# Mutating a minibinder against an EFG/EF2 domain protein

The target was a translation elongation factor EFG/EF2 domain-containing protein from Streptomycetaceae, possibly just one domain of it.

Target sequence: MTPAAPGPALFPPRPVRGVRARYVFQAGCPSDVADAVVDFEPWEEGVCVEAAPGATVHGDPASPEELAHYHAALAQGVREELAERLPGAVVALALVVHRTTVHAVDTGERSYRRAGHAAVREVLALLDGTAHRRPGKAEWRQRS

The starting design was a helical minibinder of 63 residues. It had no reliable placement on the target, so none of its contacts could be assigned.

Starting sequence: PRYHYEKYGRSAWTKALKKELGLSISEFGDLVAEWAAEHGKPFSQDPDAFVAWLERTVAERRQ

Folding the sequences together gives this model.
């Protein structure tokens, strides 16, 4: 009997903790600032987000409603980037937030969504075991 | 108890396994990492073996 093809890869294949989800954009007028520390934990299918016990908020004060919006945006950015970069993977992930930085003027839903994109890129680089891969170049110096 | 990755769906499979074994999210994640280190592959490539290993490992550590 021929074995079936392997099932789809799960993301994440292991915990990746202390990931900095950061987006800082300054171009002329508007600034765009998000900065959080999160863990990517294997979990149930989908992307859920929760605050860790003892999670902190840095910078300006934020209401629980504002924080929930920022964390939801972070999760949405993670979903978007994973769908783009790993379209065949089954995403089964809990985002556990340890620190959320808020800037009263420059932080918004869009800021945190973009921070989610950056967090995924960071996690994928860490899981690959290199800082990044160069498109169009083979990394074959270690073939043995 | 036995879980079949394909039978229960991925979301229900993970949640049910964690709940039955009484693991926190972090504990489950640590065990996923241990599996990968020992077997050189993620648990998704051999989920039945992972479950058998996980059940033994948790039972052993609980004294």
């Amino acid at each position: 009997m021929t074995p079936a093809a392997p099932g789809p890869a799960l993301f994440p294949p292991r915990p990746v903790r202390g990931v900095r989800a950061r987006y800082v954009f300054q171009a002329g007028c508007p600034s765009d600032v998000a900065d959080a520390v999160v863990d990517f934990e294997p979990w149930e299918e989908g992307v859920c987000v929760e605050a860790a016990p003892g999670a902190t908020v840095h910078g300006d004060p934020a209401s629980p409603e504002e924080l929930a919006h920022y964390h939801a945006a972070l999760a949405q950015g993670v979903r978007e980037e994973l769908a783009e970069r790993l379209p065949g993977a089954v995403v089964a992930l809990a985002l556990v937030v340890h620190r959320t930085t808020v800037h009263a003027v420059d932080t918004g839903e869009r800021s945190y969504r973009r921070a989610g994109h950056a967090a995924v890129r960071e996690v994928l680089a860490l899981l690959d075991g290199t800082a990044h891969r160069r498109p169009g170049k083979a990394e074959w110096r270690q073939r043995s | 108890p036995r879980y079949h990755y394909e039978k229960y769906g991925r979301s229900a499979w993970t949640k049910a396994l964690k709940k039955e074994l009484g693991l926190s999210i972090s504990e489950f994640g640590d065990l996923v990492a241990e599996w990968a280190a020992e077997h050189g592959k993620p648990f998704s490539q051999d989920p039945d073996a992972f479950v058998a290993w996980l059940e033994r490992t948790v039972a052993e550590r609980r004294q």

All structures and binding effects here were computed, not measured, and may be mistaken. Each step mutated the working design, meaning the best binder so far.

## Step 1: Positions 26, 43 and 44

Serine 26 to methionine, in the binder's third helix, came with two loop mutations, phenylalanine 43 to leucine and serine 44 to isoleucine. Together they were predicted to impair binding. The variant also lacked a dependable pose, so contacts offered no explanation, and the starting design stayed.

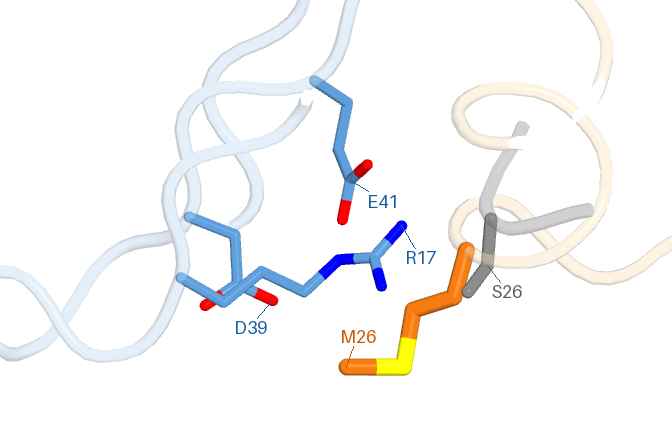
Serine 26 to methionine, with the old side chain gray, the new one orange, and target Arg17, Asp39 and Glu41 blue. Each close-up shows one of several predicted models, with close polar atoms joined by dashes; only those that persist from model to model count as bonds in the text.

## Step 2: Positions 14, 25 and 32

Threonine 14 to phenylalanine changed the second helix, while isoleucine 25 to lysine and valine 32 to phenylalanine changed the third. The prediction was impaired binding, and the set was dropped. It added aromatic bulk and a positive charge, but where these lay against the target was uncertain.

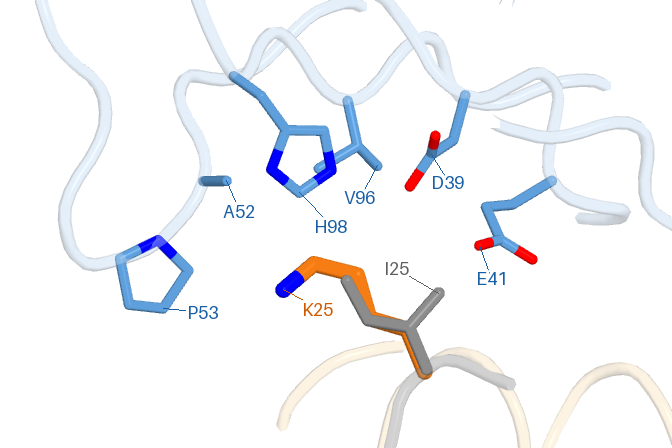
Isoleucine 25 to lysine, with the old binder overlaid on the new pose and target Asp39, Glu41, Val96 and His98 drawn.

## Step 3: Positions 25, 44 and 51

This step combined isoleucine 25 to glutamine, serine 44 to aspartate and, in the fourth helix, valine 51 to alanine. Predicted binding was about the same. The binder's placement remained unresolved, and the starting design was retained.

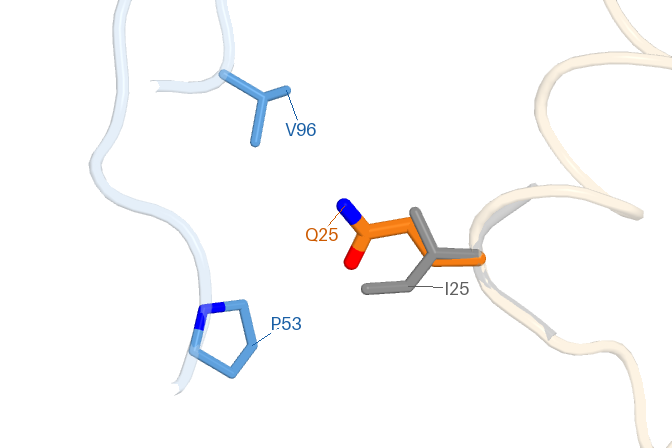
Isoleucine 25 to glutamine, with the old binder overlaid on the new pose and target Pro53 and Val96 drawn.

## Step 4: Positions 26 and 30

Serine 26 to glutamine and aspartate 30 to isoleucine altered sites about a turn apart on the third helix. The pair was predicted to impair binding and was discarded. Without a trustworthy pose, the cause could not be traced.

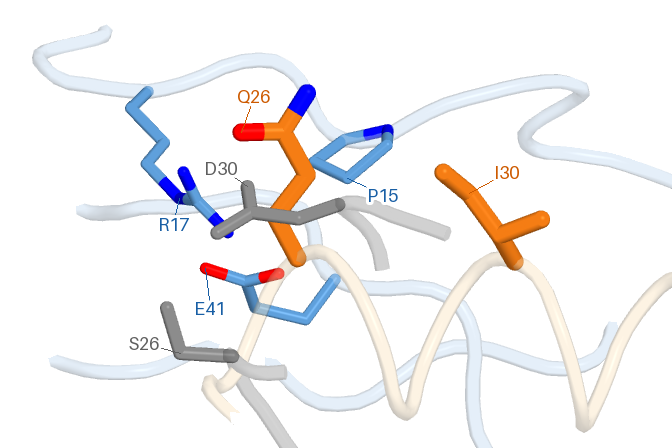
Serine 26 to glutamine and aspartate 30 to isoleucine, with target Pro15, Arg17 and Glu41.

## Step 5: Positions 15 and 43

Lysine 15 to arginine, in the second helix, was paired with phenylalanine 43 to tyrosine in the loop. These mutations were predicted to improve binding, and the variant became the working design.

An interface could now be described. Binder Arg15 lay against target Glu44 and formed a salt bridge with it, while binder Tyr43 rested on target Leu10 and Pro42. Arginine's broad charged group suits a carboxylate, and an aromatic ring suits nonpolar leucine and proline. Either could have helped settle the binder, but their effects were not separated.

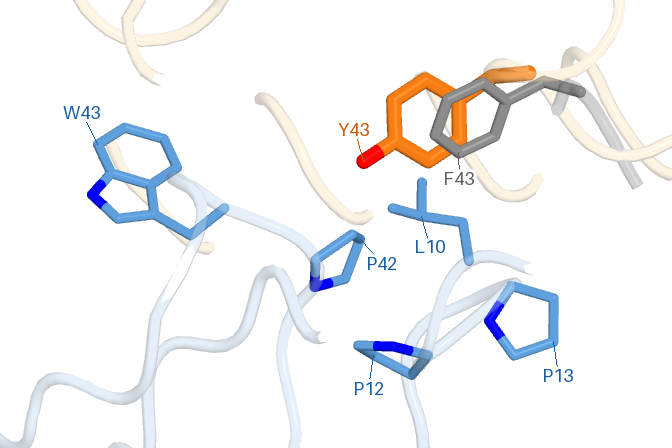
Phenylalanine 43 to tyrosine, with target Leu10, Pro12, Pro13, Pro42 and Trp43.

## Step 6: Positions 26 and 43

The mutations were serine 26 to alanine and tyrosine 43 to methionine. The serine had made a backbone hydrogen bond to target Arg17, and the tyrosine had touched target Leu10 and Pro42. Predicted binding was essentially unchanged, so neither was adopted.

Alanine kept the backbone bond, and methionine met target Glu44 in a shifted pose. Binder Arg15 lost target Glu44, and binder Ile25 lost target Ala94. In exchange, binder Ser11 gained a backbone hydrogen bond to target Glu44, binder Thr14 reached target Trp43, and binder Pro42 reached target Leu10. Gains and losses may have cancelled.

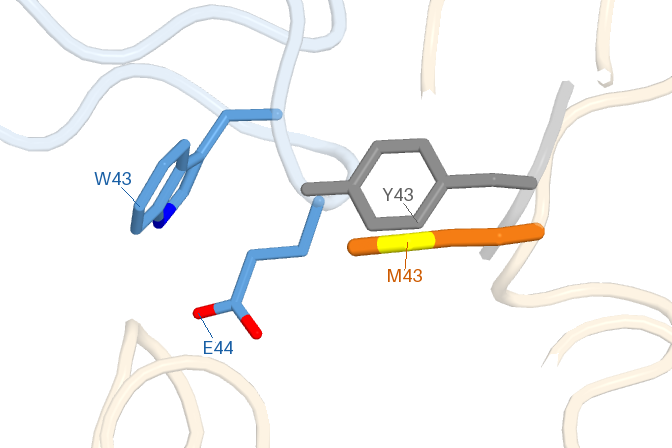
Tyrosine 43 to methionine, with the old binder overlaid on the new pose and target Trp43 and Glu44 drawn.

## Step 7: Positions 14, 15 and 25

Threonine 14 to serine, arginine 15 to lysine and isoleucine 25 to asparagine came together. On the target, the threonine had grazed Trp43 and Glu44, the arginine had paired with Glu44, and the isoleucine had pressed against Glu41, Trp43 and Ala94.

The set was predicted to impair binding greatly and was rejected. No reliable pose survived. Polar asparagine may have been a poor cover for the target's tryptophan, although the other mutations could have contributed.

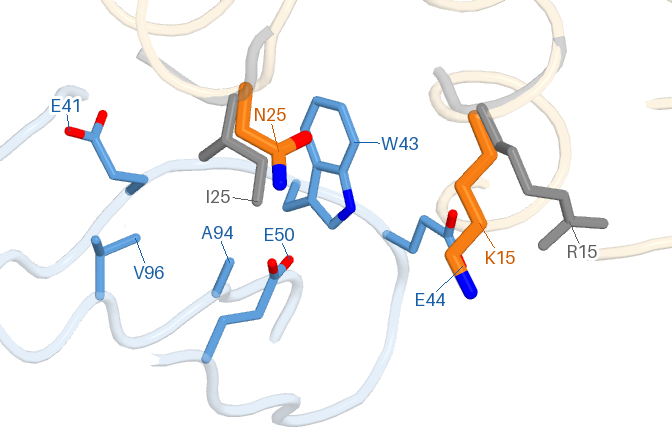
Isoleucine 25 to asparagine and arginine 15 to lysine, overlaid on the earlier pose, with target Glu41, Trp43, Glu44 and Ala94.

## Step 8: Positions 18, 25 and 28

Lysine 18 to arginine, isoleucine 25 to valine and phenylalanine 28 to glutamine each replaced a residue touching target Trp43. The phenylalanine, on the third helix, had also contacted target Pro42.

Predicted binding fell sharply, and the working design stayed. The variant could not be placed with confidence, perhaps because a shorter branch and a missing ring left less nonpolar surface around the tryptophan.

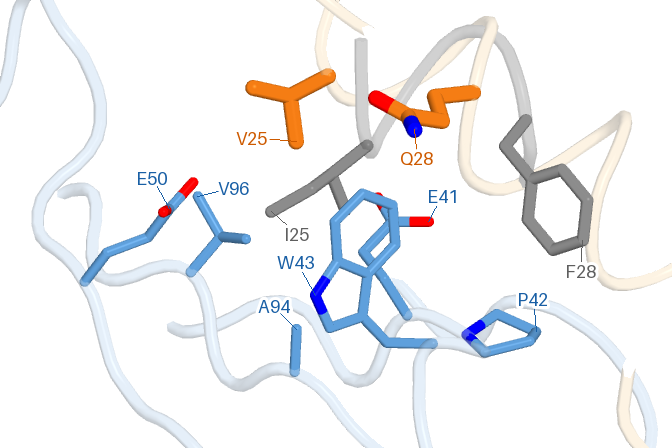
Isoleucine 25 to valine and phenylalanine 28 to glutamine, with target Glu41, Pro42, Trp43 and Ala94.

## Step 9: Positions 18 and 25

Lysine 18 to phenylalanine and isoleucine 25 to glutamate again changed neighbours of target Trp43. A large impairment of binding was predicted, the pose became uncertain, and both were dropped. Glutamate put a negative charge where isoleucine had touched target Glu41, so repulsion was plausible, though the new ring may also have fitted badly.

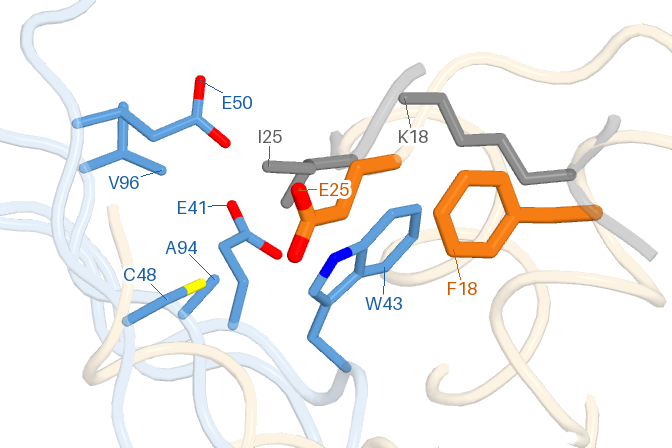
Isoleucine 25 to glutamate and lysine 18 to phenylalanine, overlaid on the earlier pose, with target Glu41, Trp43, Glu50 and Ala94.

## Step 10: Positions 28, 33 and 45

Phenylalanine 28 to methionine was joined by alanine 33 to isoleucine and, in the loop, glutamine 45 to methionine. The phenylalanine had sat on target Pro42 and Trp43 and the alanine on target Pro15, while the glutamine had skimmed target Pro6.

This combination was predicted to impair binding severely and was set aside. It had no dependable pose. Loss of the ring or crowding at position 33 could have been responsible.

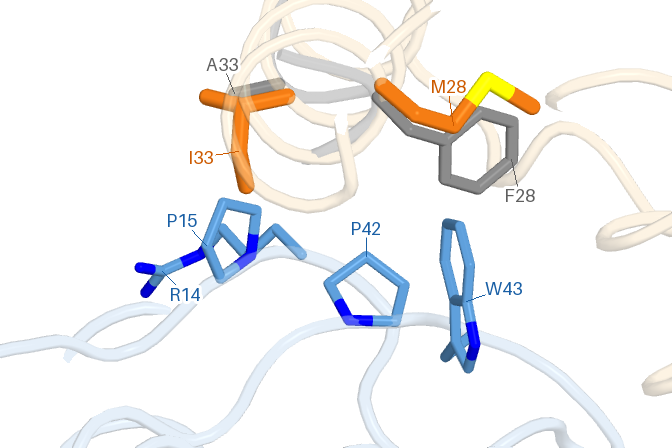
Alanine 33 to isoleucine and phenylalanine 28 to methionine, overlaid on the earlier pose, with target Arg14, Pro15, Pro42 and Trp43.

## Step 11: Positions 15, 24 and 28

Arginine 15 to tyrosine replaced the partner of target Glu44, serine 24 to methionine a loop residue brushing target Trp43, and phenylalanine 28 to isoleucine the ring on target Pro42 and Trp43.

Binding was predicted to be much weaker, so none was kept. The placement was again unclear. Giving up a salt bridge and the ring together may have cost too much.

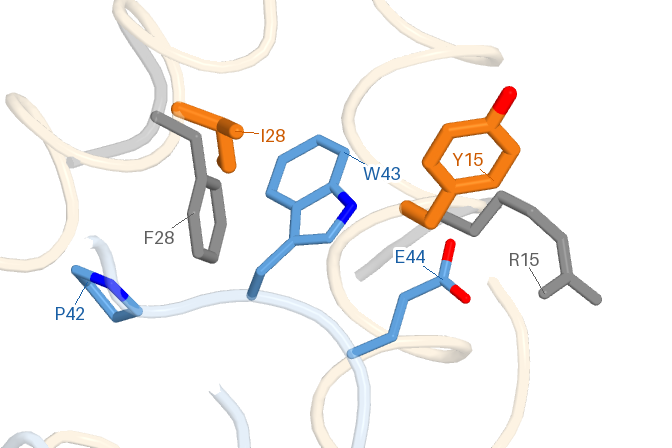
Arginine 15 to tyrosine and phenylalanine 28 to isoleucine, overlaid on the earlier pose, with target Pro42, Trp43 and Glu44.

## Step 12: Position 28

Phenylalanine 28 to valine was made alone, at the site facing target Pro42 and Trp43. It was predicted to impair binding, left no reliable pose, and was rejected. Here the effect belonged to a single mutation. Valine probably lacked the reach and flat face that let phenylalanine lie against proline and tryptophan, a reading consistent with the glutamine, methionine and isoleucine variants.

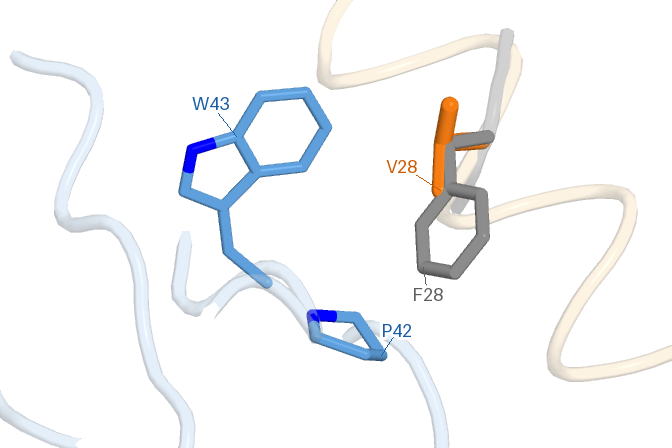
Phenylalanine 28 to valine, with target Pro42 and Trp43.

## Step 13: Positions 25 and 32

Isoleucine 25 to leucine changed the contact with target Glu41, Trp43 and Ala94, and valine 32 to phenylalanine the contact with target Pro42. The pair was predicted to impair binding and was not carried forward. The pose grew doubtful although both sites stayed hydrophobic, suggesting that shape or size mattered at one or both.

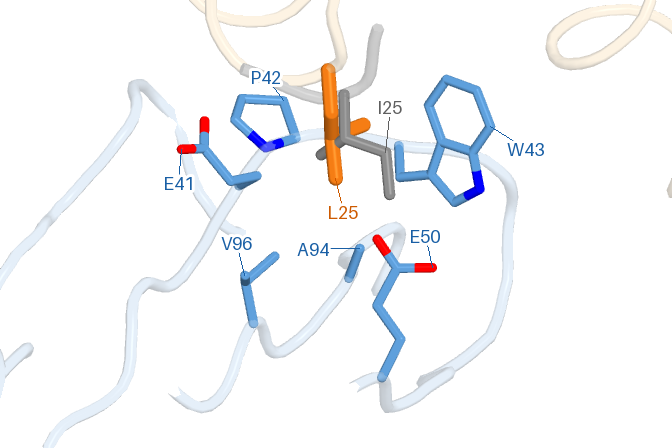
Isoleucine 25 to leucine, with target Glu41, Pro42, Trp43 and Ala94.

## Step 14: Position 26

Serine 26 to arginine replaced the residue with a backbone hydrogen bond to target Arg17. This mutation was predicted to improve binding greatly, and it entered the working design.

Binder Arg26 lay against target Arg17, bringing like charges close, so the immediate contacts did not readily explain the gain. Arginines can stack, however, and the target's nearby Asp39 and Glu41 may have offset the repulsion. A role for positive charge would fit the lack of improvement with methionine, glutamine or alanine here, though those came with other mutations.

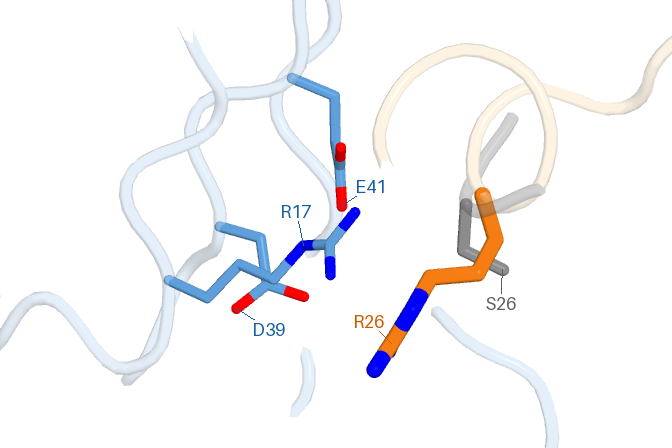
Serine 26 to arginine, with target Arg17, Asp39 and Glu41.

## Step 15: Positions 15, 29 and 43

Arginine 15 to lysine and tyrosine 43 to phenylalanine restored starting residues, alongside glycine 29 to serine in the third helix. On the target, the arginine had paired with Glu44, the tyrosine had covered Leu10, Pro13 and Pro42, and the glycine had only grazed Pro15, Arg17, Glu41 and Pro42. Improved binding was predicted, and all three were kept.

The pose shifted. Binder Ser29 nestled against target Glu41 and Trp43, hydrogen bonding to that glutamate and to the backbone of target Pro42. Binder Lys15 formed a salt bridge with target Glu50, and binder Phe43 met target Trp43 and Glu44. Binder Thr14 gained contact with the same tryptophan and a hydrogen bond to target Glu44. Binder Ile25 traded target Glu41 and Ala94 for Val96, and binder Ser11 left target Glu45.

Serine's small hydroxyl plausibly supplied bonds that glycine could not, but the reversions may have shared in the gain.

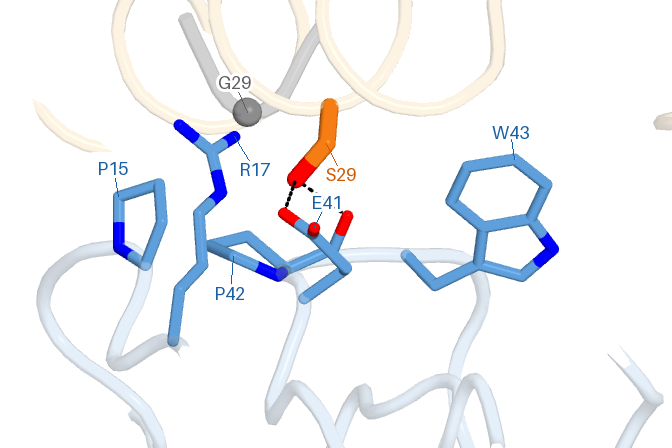
Glycine 29 to serine, with target Pro15, Arg17, Glu41, Pro42 and Trp43.

## Step 16: Positions 10, 11 and 43

Arginine 10 to histidine and serine 11 to arginine, in the second helix, accompanied phenylalanine 43 to asparagine. On the target, the old arginine had brushed Glu44 and Glu45, the serine had hydrogen bonded to Glu44, and the phenylalanine had leaned on Trp43 and Glu44.

The set was predicted to impair binding heavily, and the working design stood. No trustworthy pose remained, possibly because both the hydroxyl and the ring beside target Glu44 were gone.

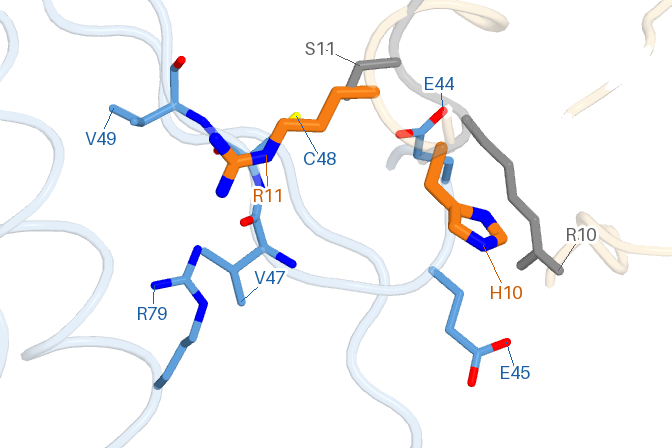
Arginine 10 to histidine and serine 11 to arginine, overlaid on the earlier pose, with target Glu44, Glu45 and Arg79.

## The resulting design

The best design came from step 15. It differed from the start only by serine 26 to arginine and glycine 29 to serine, yet had far better predicted binding and a confidently modelled interface.

Final sequence: PRYHYEKYGRSAWTKALKKELGLSIREFSDLVAEWAAEHGKPFSQDPDAFVAWLERTVAERRQ

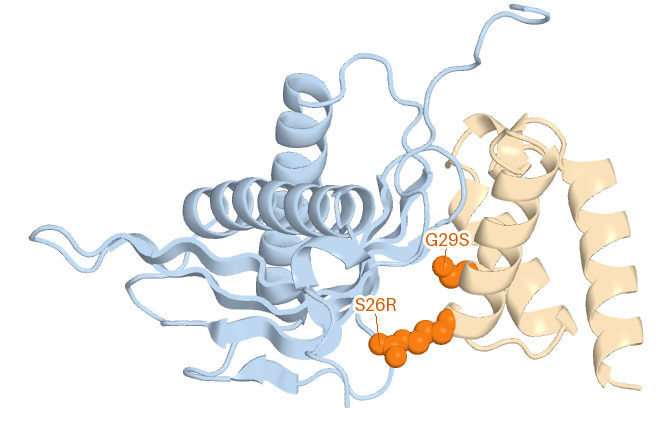
The whole final complex, with the target pale blue, the binder pale orange and side chains differing from the start as orange spheres.

## What this target wants from a binder

The predictions favored a close-fitting, largely nonpolar surround for target Trp43 and Pro42, built from binder Thr14, Lys18, Ile25, Phe28, Val32, Ala33 and Phe43. The case for an aromatic ring at binder position 28 was the most direct, while isoleucine at 25 was supported only by combined mutations. The binder's own Pro42 extended this surface to target Leu10, Glu45 and Val90.

Around that core, they favored partners for the target's charged residues. Binder Arg26, the only isolated gain, ended in salt bridges with target Asp39 and Glu41. Small hydroxyl side chains supplied hydrogen bonds, from binder Ser29 to target Glu41 and from binder Ser11 and Thr14 to target Glu44. Binder Lys15 paired with target Glu50, and binder Asp30 with target Arg17.

The predictions argued against removing the ring at binder position 28. Less certainly, because the mutations came in groups, they also disfavored polar or charged residues at 25, extra bulk at 11, 32 or 33, and a small polar residue at 43.